# Editing a minibinder against a DUF5655 domain protein

The target was a DUF5655 domain-containing protein from the Terrabacteria group.

Target: MSNTNKMIGHFEDKPATQLFYEQVDDGVSHLPGGKKEVHAQASYAVKRKFLWMWAYEQTADGTLYLTVLLDEKWNHPQLHSITQVSANRWNHHVVIKDLESAQSEWLKELLQKGYLFAKK

Starting binder: MKKRTRIYRFRLPDRDGNIIERRLVIEVDENGNKYVYVYNEDGEILLSDYYSADDDDEDDEEIFEFYKQFAKQGVLLLEELQ

A model of the two together, with the target as the first chain:
């Protein structure tokens, strides 16, 4: 009960994070076959989940965290990290702190790869 | 459809190297939907997720490894941002 910084998928109290989230959400919410769930993260699936977006409850406004799951390792200098979770599953972690990143072409490419993976 | 629960207990280092404990729980309902929770030592939910029965199944080990990475990343980011 002391210091707990929970993950949250709702950003109403974090206006900058909300703005970044909306840029990404606008790009993925209309993709055919897509489904969205919001729990401790906002997540998106087709046949499987491919995108999770979140913030931390007690962290200051202005940061959106996301990860994209692919069945391949996709290297890019702007990624925070890449973690293999199983033989054919790789998490691509992104930390978004400005609108330019939220609207970037490299992020759009990553999201498209995630969507194509989720459709397979 | 059978209900089932699987519990994974695991430890991670915080930024200072102290060992903290986490518990990941996967509950599967009668329809095959999966509910994922990660708890701290005090029993508070730090993260949660949901997998529809309509989704292609990830096996429980893949789910565990995936959310263990979430828990690890969250600990490092929390320590750095506080």
């Amino acid at each position: 009960m002391s210091n707990t910084n929970k993950m949250i998928g709702h950003f109403e109290d974090k206006p900058a994070t909300q703005l970044f989230y909306e840029q990404v959400d606008d790009g993925v919410s209309h993709l055919p076959g897509g489904k969205k769930e919001v729990h401790a993260q906002a997540s998106y699936a087709v046949k499987r989940k491919f995108l999770w977006m979140w913030a931390y409850e007690q962290t200051a406004d202005g940061t959106l965290y996301l990860t994209v799951l692919l069945d391949e390792k996709w290297n890019h200098p702007q990624l925070h990290s890449i973690t293999q979770v199983s033989a054919n599953r790789w998490n691509h972690h992104v930390v978004i702190k400005d609108l330019e990143s939220a609207q970037s072409e490299w992020l759009k490419e990553l999201l498209q790869k995630g969507y194509l993976f989720a459709k397979k | 459809m059978k209900k089932r629960t699987r519990i994974y207990r695991f430890r991670l280092p915080d930024r200072d190297g102290n060992i903290i404990e986490r518990r990941l729980v996967i509950e599967v309902d009668e329809n095959g939907n999966k509910y994922v929770y990660v708890y701290n030592e005090d029993g508070e939910i730090l993260l949660s997720d949901y997998y529809s029965a309509d989704d292609d199944d990830e096996d429980d080990e893949e789910i565990f490894e995936f959310y263990k990475q979430f828990a690890k990343q969250g600990v490092l980011l929390l320590e750095e941002l506080q």

All structures and binding outcomes here were computed, with no affinity measurements behind them.

## The binder's helix and tail

The first mutant combined L77T and L81M in the starting design, which served as the template. The binder's Leu77 had touched the target's Tyr65, and Leu81 the target's Thr59 and Tyr65. Predicted affinity roughly matched the template's, so neither edit was kept. Thr77 met the target's Tyr56 and Met81 found no steady partner, suggesting that the tail contributed little.

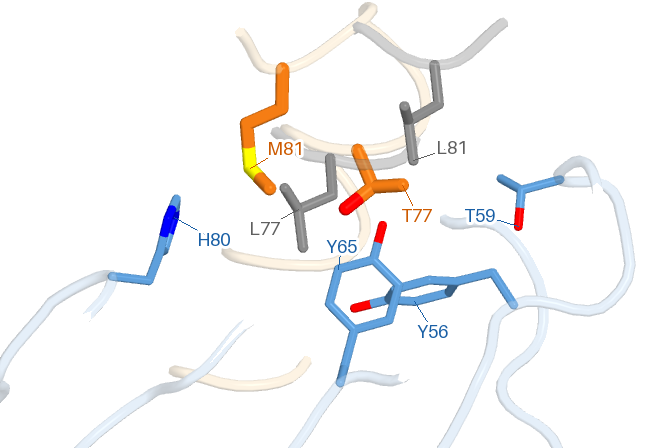
L77T and L81M near Tyr56, Thr59 and Tyr65, with old side chains gray, new ones orange and target residues blue. These views use one predicted model apiece and draw its polar contacts as dashes; the discussion ignores those that don't recur across predictions.

F66I replaced a helix phenylalanine that lay against the target's Trp52 and Asn91. Predicted binding improved greatly, and this mutant became the template. Ile66 still met Trp52 and reached the target's Val85, while the binder's Ser48 and Asp49 gained hydrogen bonds to the target's Gln41. The smaller, branched side chain probably let helix and strand settle more closely.

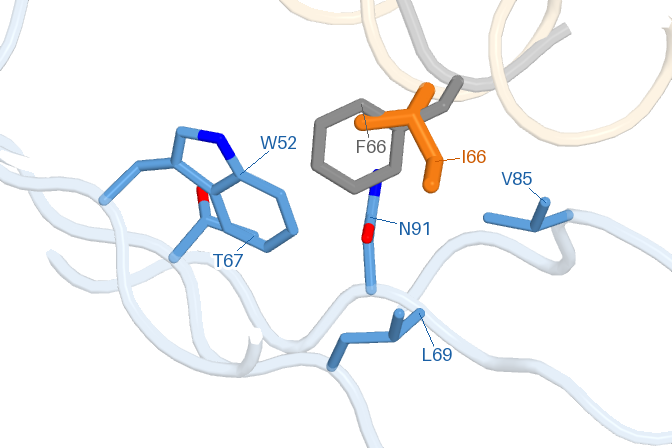
F66I among the target's Trp52, Leu69, Val85 and Asn91.

## The strand and the helix face

L47E, D49N and D56K came together. Leu47 had touched the target's Met7, Asp49 and Asp56 had formed salt bridges with its Lys49 and Arg48, and Asp49 had hydrogen-bonded to its Gln41 and Trp52. The modelled grip loosened drastically, and the edits were dropped. No reliable pose emerged. Removing two acids from a basic patch while placing a charge beside methionine could explain this, though no single edit could be blamed.

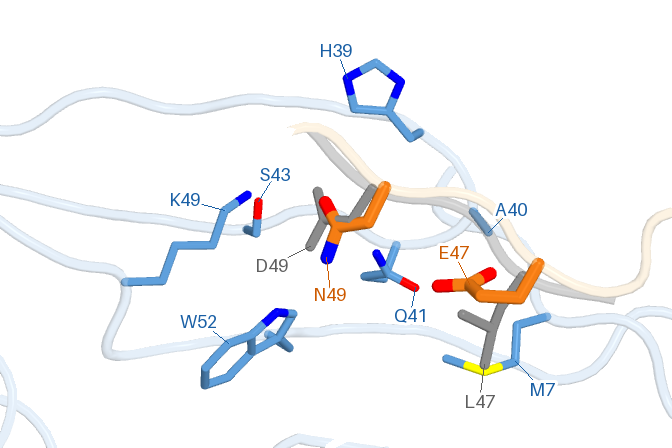
L47E and D49N overlaid on the template's pose, near the target's Met7, Gln41, Lys49 and Trp52.

F70I and Q73F both lay in the helix. Phe70 had rested on the target's Met7, Trp52, Trp54 and Thr67, whereas Gln73 only grazed its Trp54, Tyr56 and Tyr65. The pair was predicted to make a better binder and entered the template. Ile70 kept the same partners, and Phe73 spread across the target's Trp54, Tyr65, His80, His93, Val94 and Val95. The ring plausibly filled an underused hydrophobic pocket, although neither edit was tested alone.

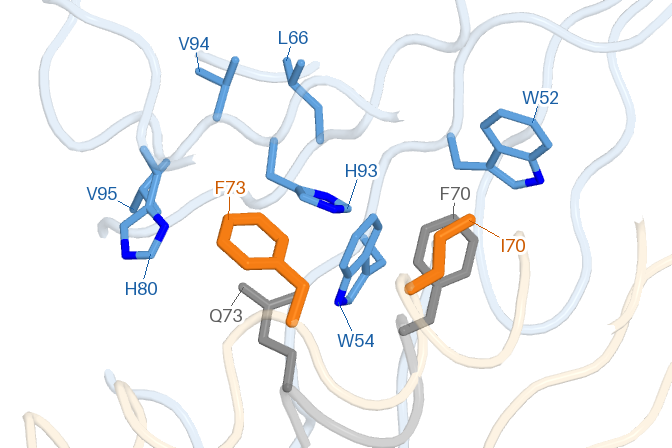
F70I and Q73F with the target's Trp52, Trp54, His80, His93 and Val95.

Y51E changed a strand tyrosine that leaned on the target's Lys49. It left predicted affinity about unchanged and was not kept. Glu51 touched the same lysine without forming a salt bridge, so the ring seemed dispensable and the charge of little use.

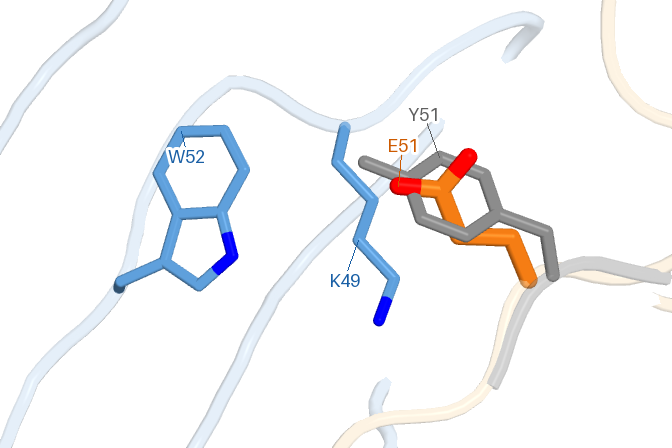
Y51E beside the target's Lys49 and Trp52.

L47M altered the strand leucine facing the target's Met7. Computed affinity stayed level, and the template stood. Met47 preserved that contact, as might be expected from a similarly sized nonpolar side chain.

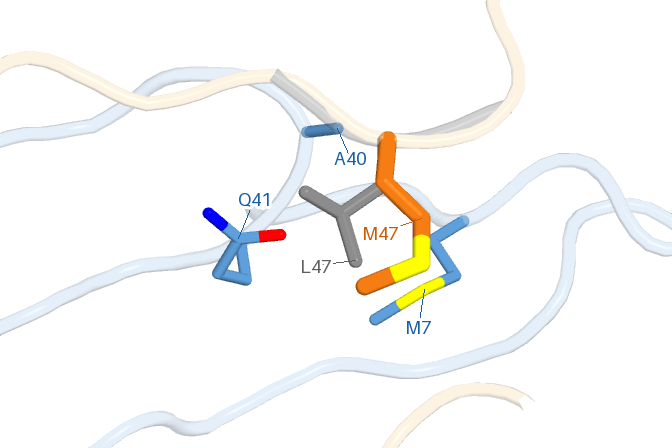
L47M near the target's Met7, Ala40 and Gln41.

## The helix ends and the acidic loop

E62H and V75D sat toward opposite ends of the helix. Glu62 had hydrogen-bonded to the target's Ser86, and Val75 had touched its Asn5. Predicted binding deteriorated, and both were discarded. Neither new residue made more than a glancing contact, and the binder's Leu46 and Leu47 lost hold of the target's Met7. The missing hydrogen bond and the displaced strand may both have mattered.

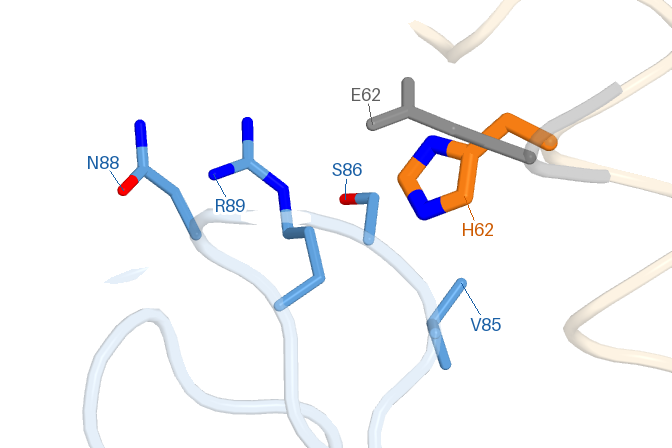
E62H near the target's Val85, Ser86 and Arg89.

Next came D56Y with I70E. The loop's Asp56 had a backbone hydrogen bond to the target's Lys47 and a salt bridge to its Arg48, while Ile70 sat against its Met7, Trp52, Trp54 and Thr67. The predicted grip weakened, so the template stayed. Tyr56 in the binder shifted to the target's Ala45 and Lys49. Glu70 hydrogen-bonded to Thr67 but left Met7 and Trp52. One new bond probably could not repay a lost salt bridge and a charge in nonpolar surroundings.

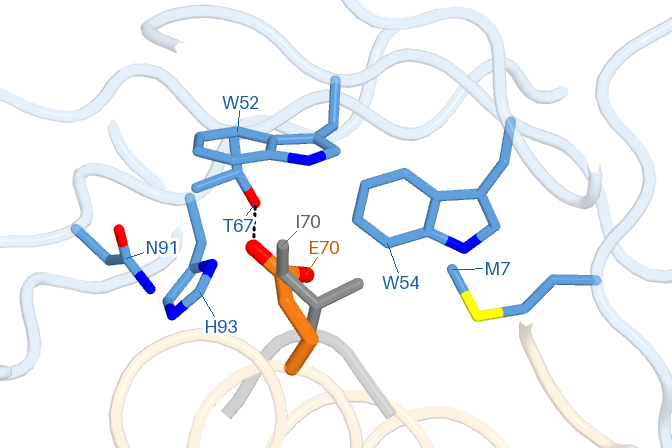
I70E among the target's Met7, Trp52, Trp54 and Thr67.

## The edges of the interface

Y50R was paired with E65Q. The strand's Tyr50 had touched the target's Glu37 and His39, with a backbone hydrogen bond to its Lys49, and the helix's Glu65 had touched its Val85. The mutant was predicted to bind about equally well and was set aside. Those contacts survived, and Arg50 added a salt bridge to Glu37. Such pairs often gain little when water competes for both charges.

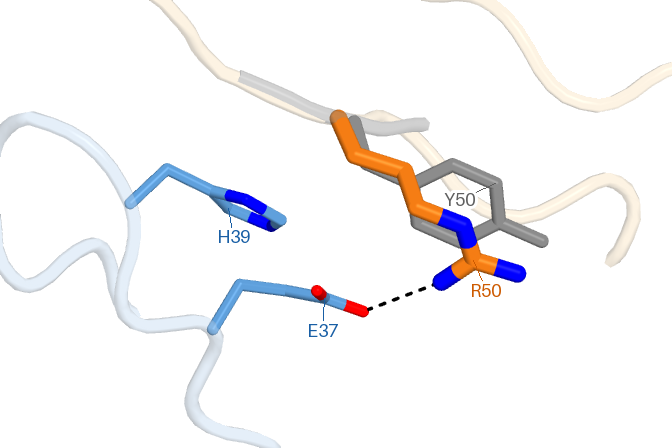
Y50R beside the target's Glu37 and His39.

E44N and D55W changed loop residues flanking the strand. Glu44 had no steady partner, while Asp55 formed a salt bridge with the target's Lys35. Introducing them decreased predicted affinity, and neither was kept. Asn44 merely brushed the target's Ser2, and Trp55 lay across its Lys35, Ala45, Lys47 and Lys49. This lysine-rich surface probably valued negative charge above added bulk.

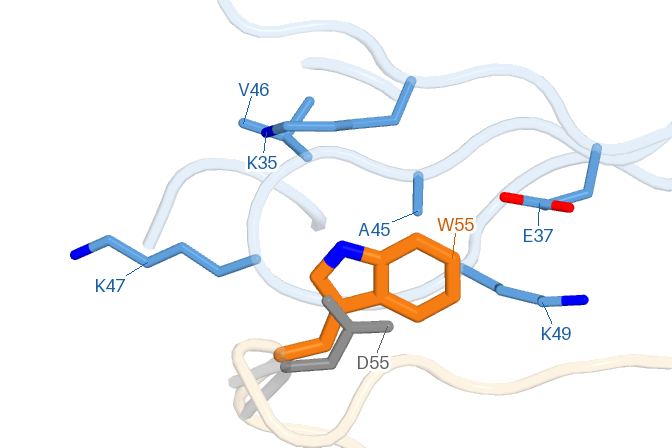
D55W near the target's Lys35, Ala45, Lys47 and Lys49.

Y50I, Q69S and L77T followed. Tyr50 had faced the target's Glu37 and His39, Gln69 had hydrogen-bonded to its Thr83, Gln84 and Asn91, and Leu77 had touched its Tyr65 and His80. Modelled affinity matched the template's, which was retained. Ile50 lost Glu37 but kept the backbone bond to the target's Lys49, Ser69 bonded to its Asn91 and His93, and Thr77 kept the leucine's partners. These sites apparently tolerated smaller side chains.

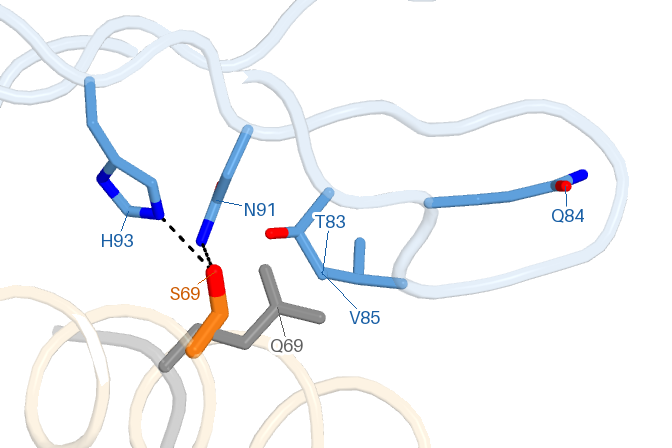
Q69S near the target's Thr83, Asn91 and His93.

## The strand and helix around Met7 and Trp54

L46W, I70V and G74R spanned strand and helix. Leu46 had touched the target's Asn5 and Lys6 and paired with its Met7 backbone. Ile70 had covered the target's tryptophan patch, and Gly74 had barely reached its Tyr56 and Tyr65. Predicted binding deteriorated sharply, and all three were dropped. Trp46 lost the backbone pairing, Val70 retained only the target's Trp54, and Arg74 pressed on its Trp54 and Tyr56. The two bulky newcomers may have pushed the binder out of position.

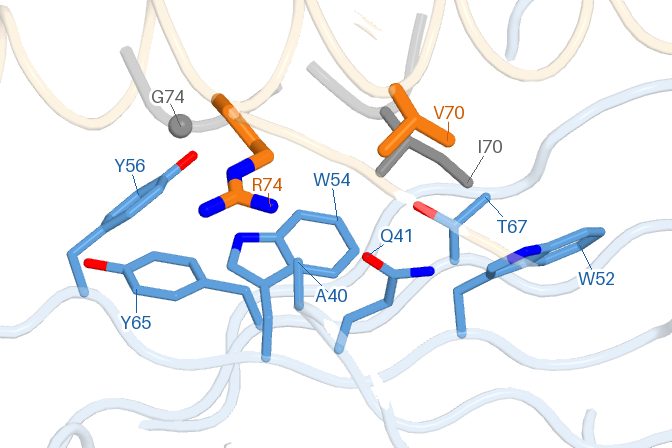
I70V and G74R near the target's Trp52, Trp54, Tyr56 and Thr67.

S48G and E58D each shortened a side chain. The strand's Ser48 had hydrogen-bonded to the target's Ala40 and Gln41, and the loop's Glu58 had formed a salt bridge with its Arg89. The computed grip became much looser, so the template stood. Gly48 kept only the Gln41 bond, Asp58 scarcely reached Arg89, and the strand lost the target's Met7. Glycine's flexibility and aspartate's shorter reach were both plausible causes.

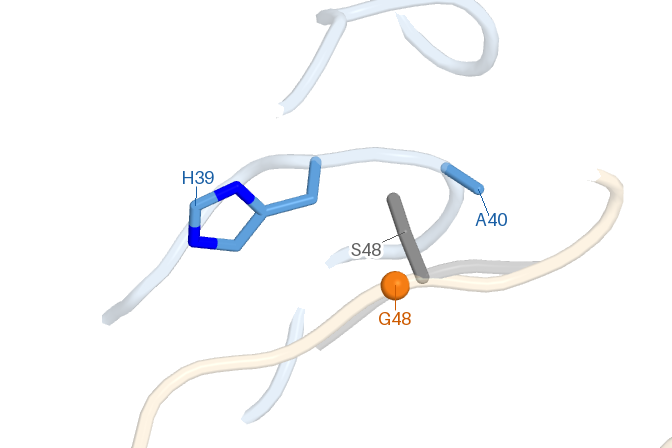
S48G beside the target's His39 and Ala40.

The next mutant carried L47M, Y67F and L77T. Leu47 had touched the target's Met7, the helix's Tyr67 had hydrogen-bonded to its Trp52, and Leu77 had rested on its Tyr65 and His80. This was predicted to be a better binder and became the template. Met47 and Thr77 kept those partners, Phe67 only grazed Trp52, and the binder's acidic loop gained contacts with the target's Arg48. Since L47M and L77T had appeared in neutral mutants, Y67F was a candidate cause, but it was never isolated and its contacts did not explain the gain.

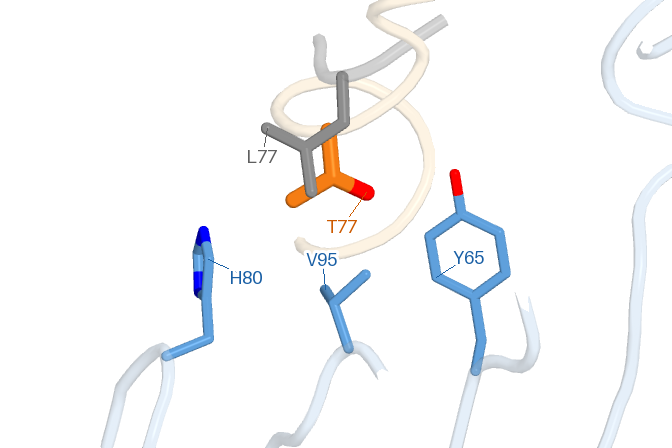
L77T near the target's Tyr65, His80 and Val95.

## The later turns of the helix

Q69S was then tried alone, replacing the glutamine bonded to the target's Thr83, Gln84 and Asn91. It left predicted affinity essentially unchanged and was not adopted. Ser69 again bonded to the target's Asn91 and His93, apparently exchanging one adequate polar network for another.

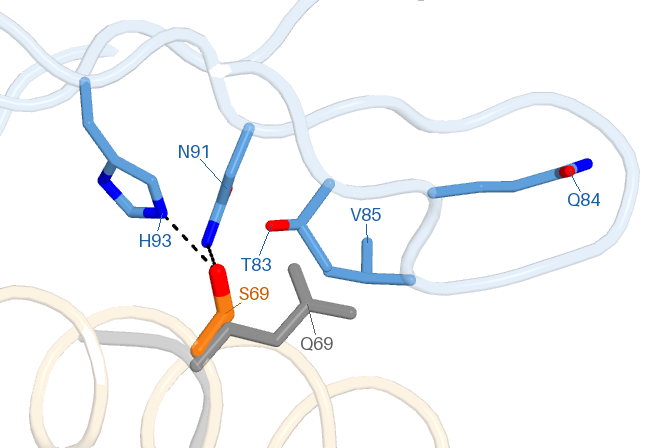
Q69S with the target's Thr83, Gln84, Asn91 and His93.

V75I and L78A lay around the helix's end, where Val75 grazed the target's Asn5 and Leu78 touched its Asn5 and Tyr56. Computed affinity held steady, and the template remained. Ile75 was similarly distant and Ala78 kept only Tyr56, suggesting that this rim bore little load.

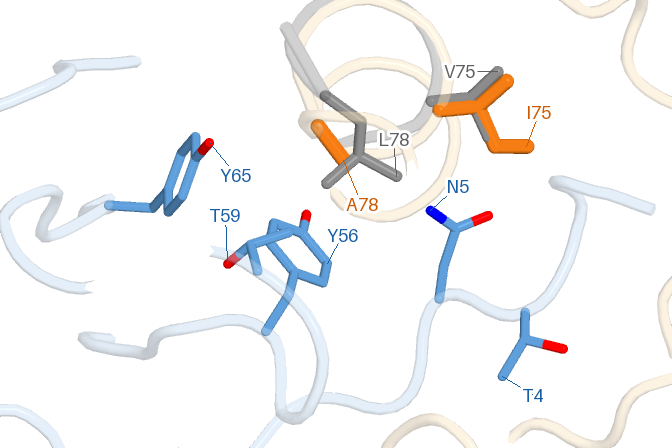
V75I and L78A near the target's Asn5 and Tyr56.

I70T, F73R and L81Y came together. Ile70 had touched the target's Trp52, Trp54 and Thr67, Phe73 had filled the pocket between its Trp54 and Val95, and Leu81 had no steady partner. Predicted binding deteriorated, and the edits were discarded. Thr70 touched only the target's Met7 and Trp54, Arg73 kept just its His80 and His93, and Tyr81 stayed free. Despite a new hydrogen bond to His80, the polar replacements probably buried too little hydrophobic surface.

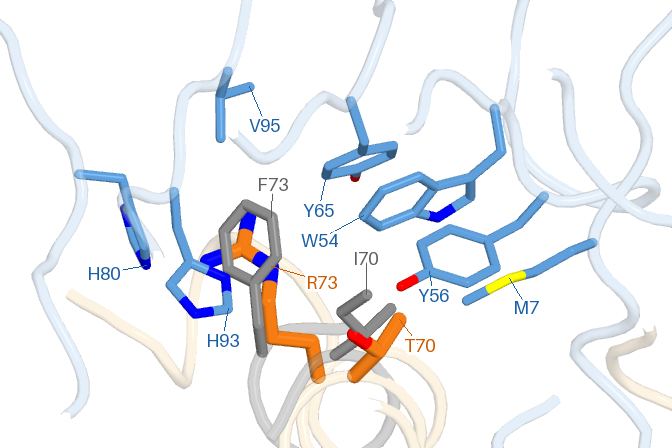
I70T and F73R near the target's Met7, Trp54, His80 and His93.

## The whole interface

The best design carried L47M, F66I, Y67F, F70I, Q73F and L77T, and was predicted to bind far better than the starting one.

Final binder: MKKRTRIYRFRLPDRDGNIIERRLVIEVDENGNKYVYVYNEDGEILMSDYYSADDDDEDDEEIFEIFKQIAKFGVLTLEELQ

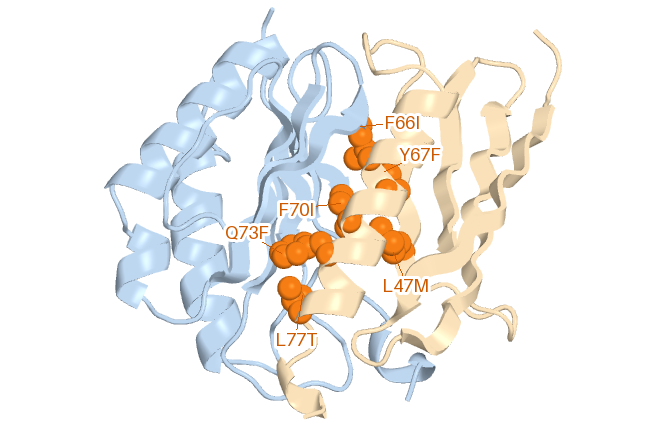
The final complex, with the target pale blue, the binder pale orange and the changed side chains as orange spheres.

The predictions favor a hydrophobic helix face, with isoleucine at binder positions 66 and 70 against the target's Trp52 and Trp54, and phenylalanine at 73 reaching its His80 and Val95. Of these, only F66I was tested alone. They also favor a strand with Leu46 paired to the target's Met7, leucine or methionine at 47, and Ser48 bonded to the target's Ala40. Acids at binder positions 49, 55, 56 and 58 complement the target's Lys49, Lys35, Arg48 and Arg89, while Glu62 bonds to its Ser86.

Binder positions 50, 51, 65, 69, 77, 78 and 81 appeared tolerant. Judging from combined edits, the predictions argue against removing those acids, putting polar residues at 70 or 73, adding bulk at 46 and 74, or placing glycine at 48.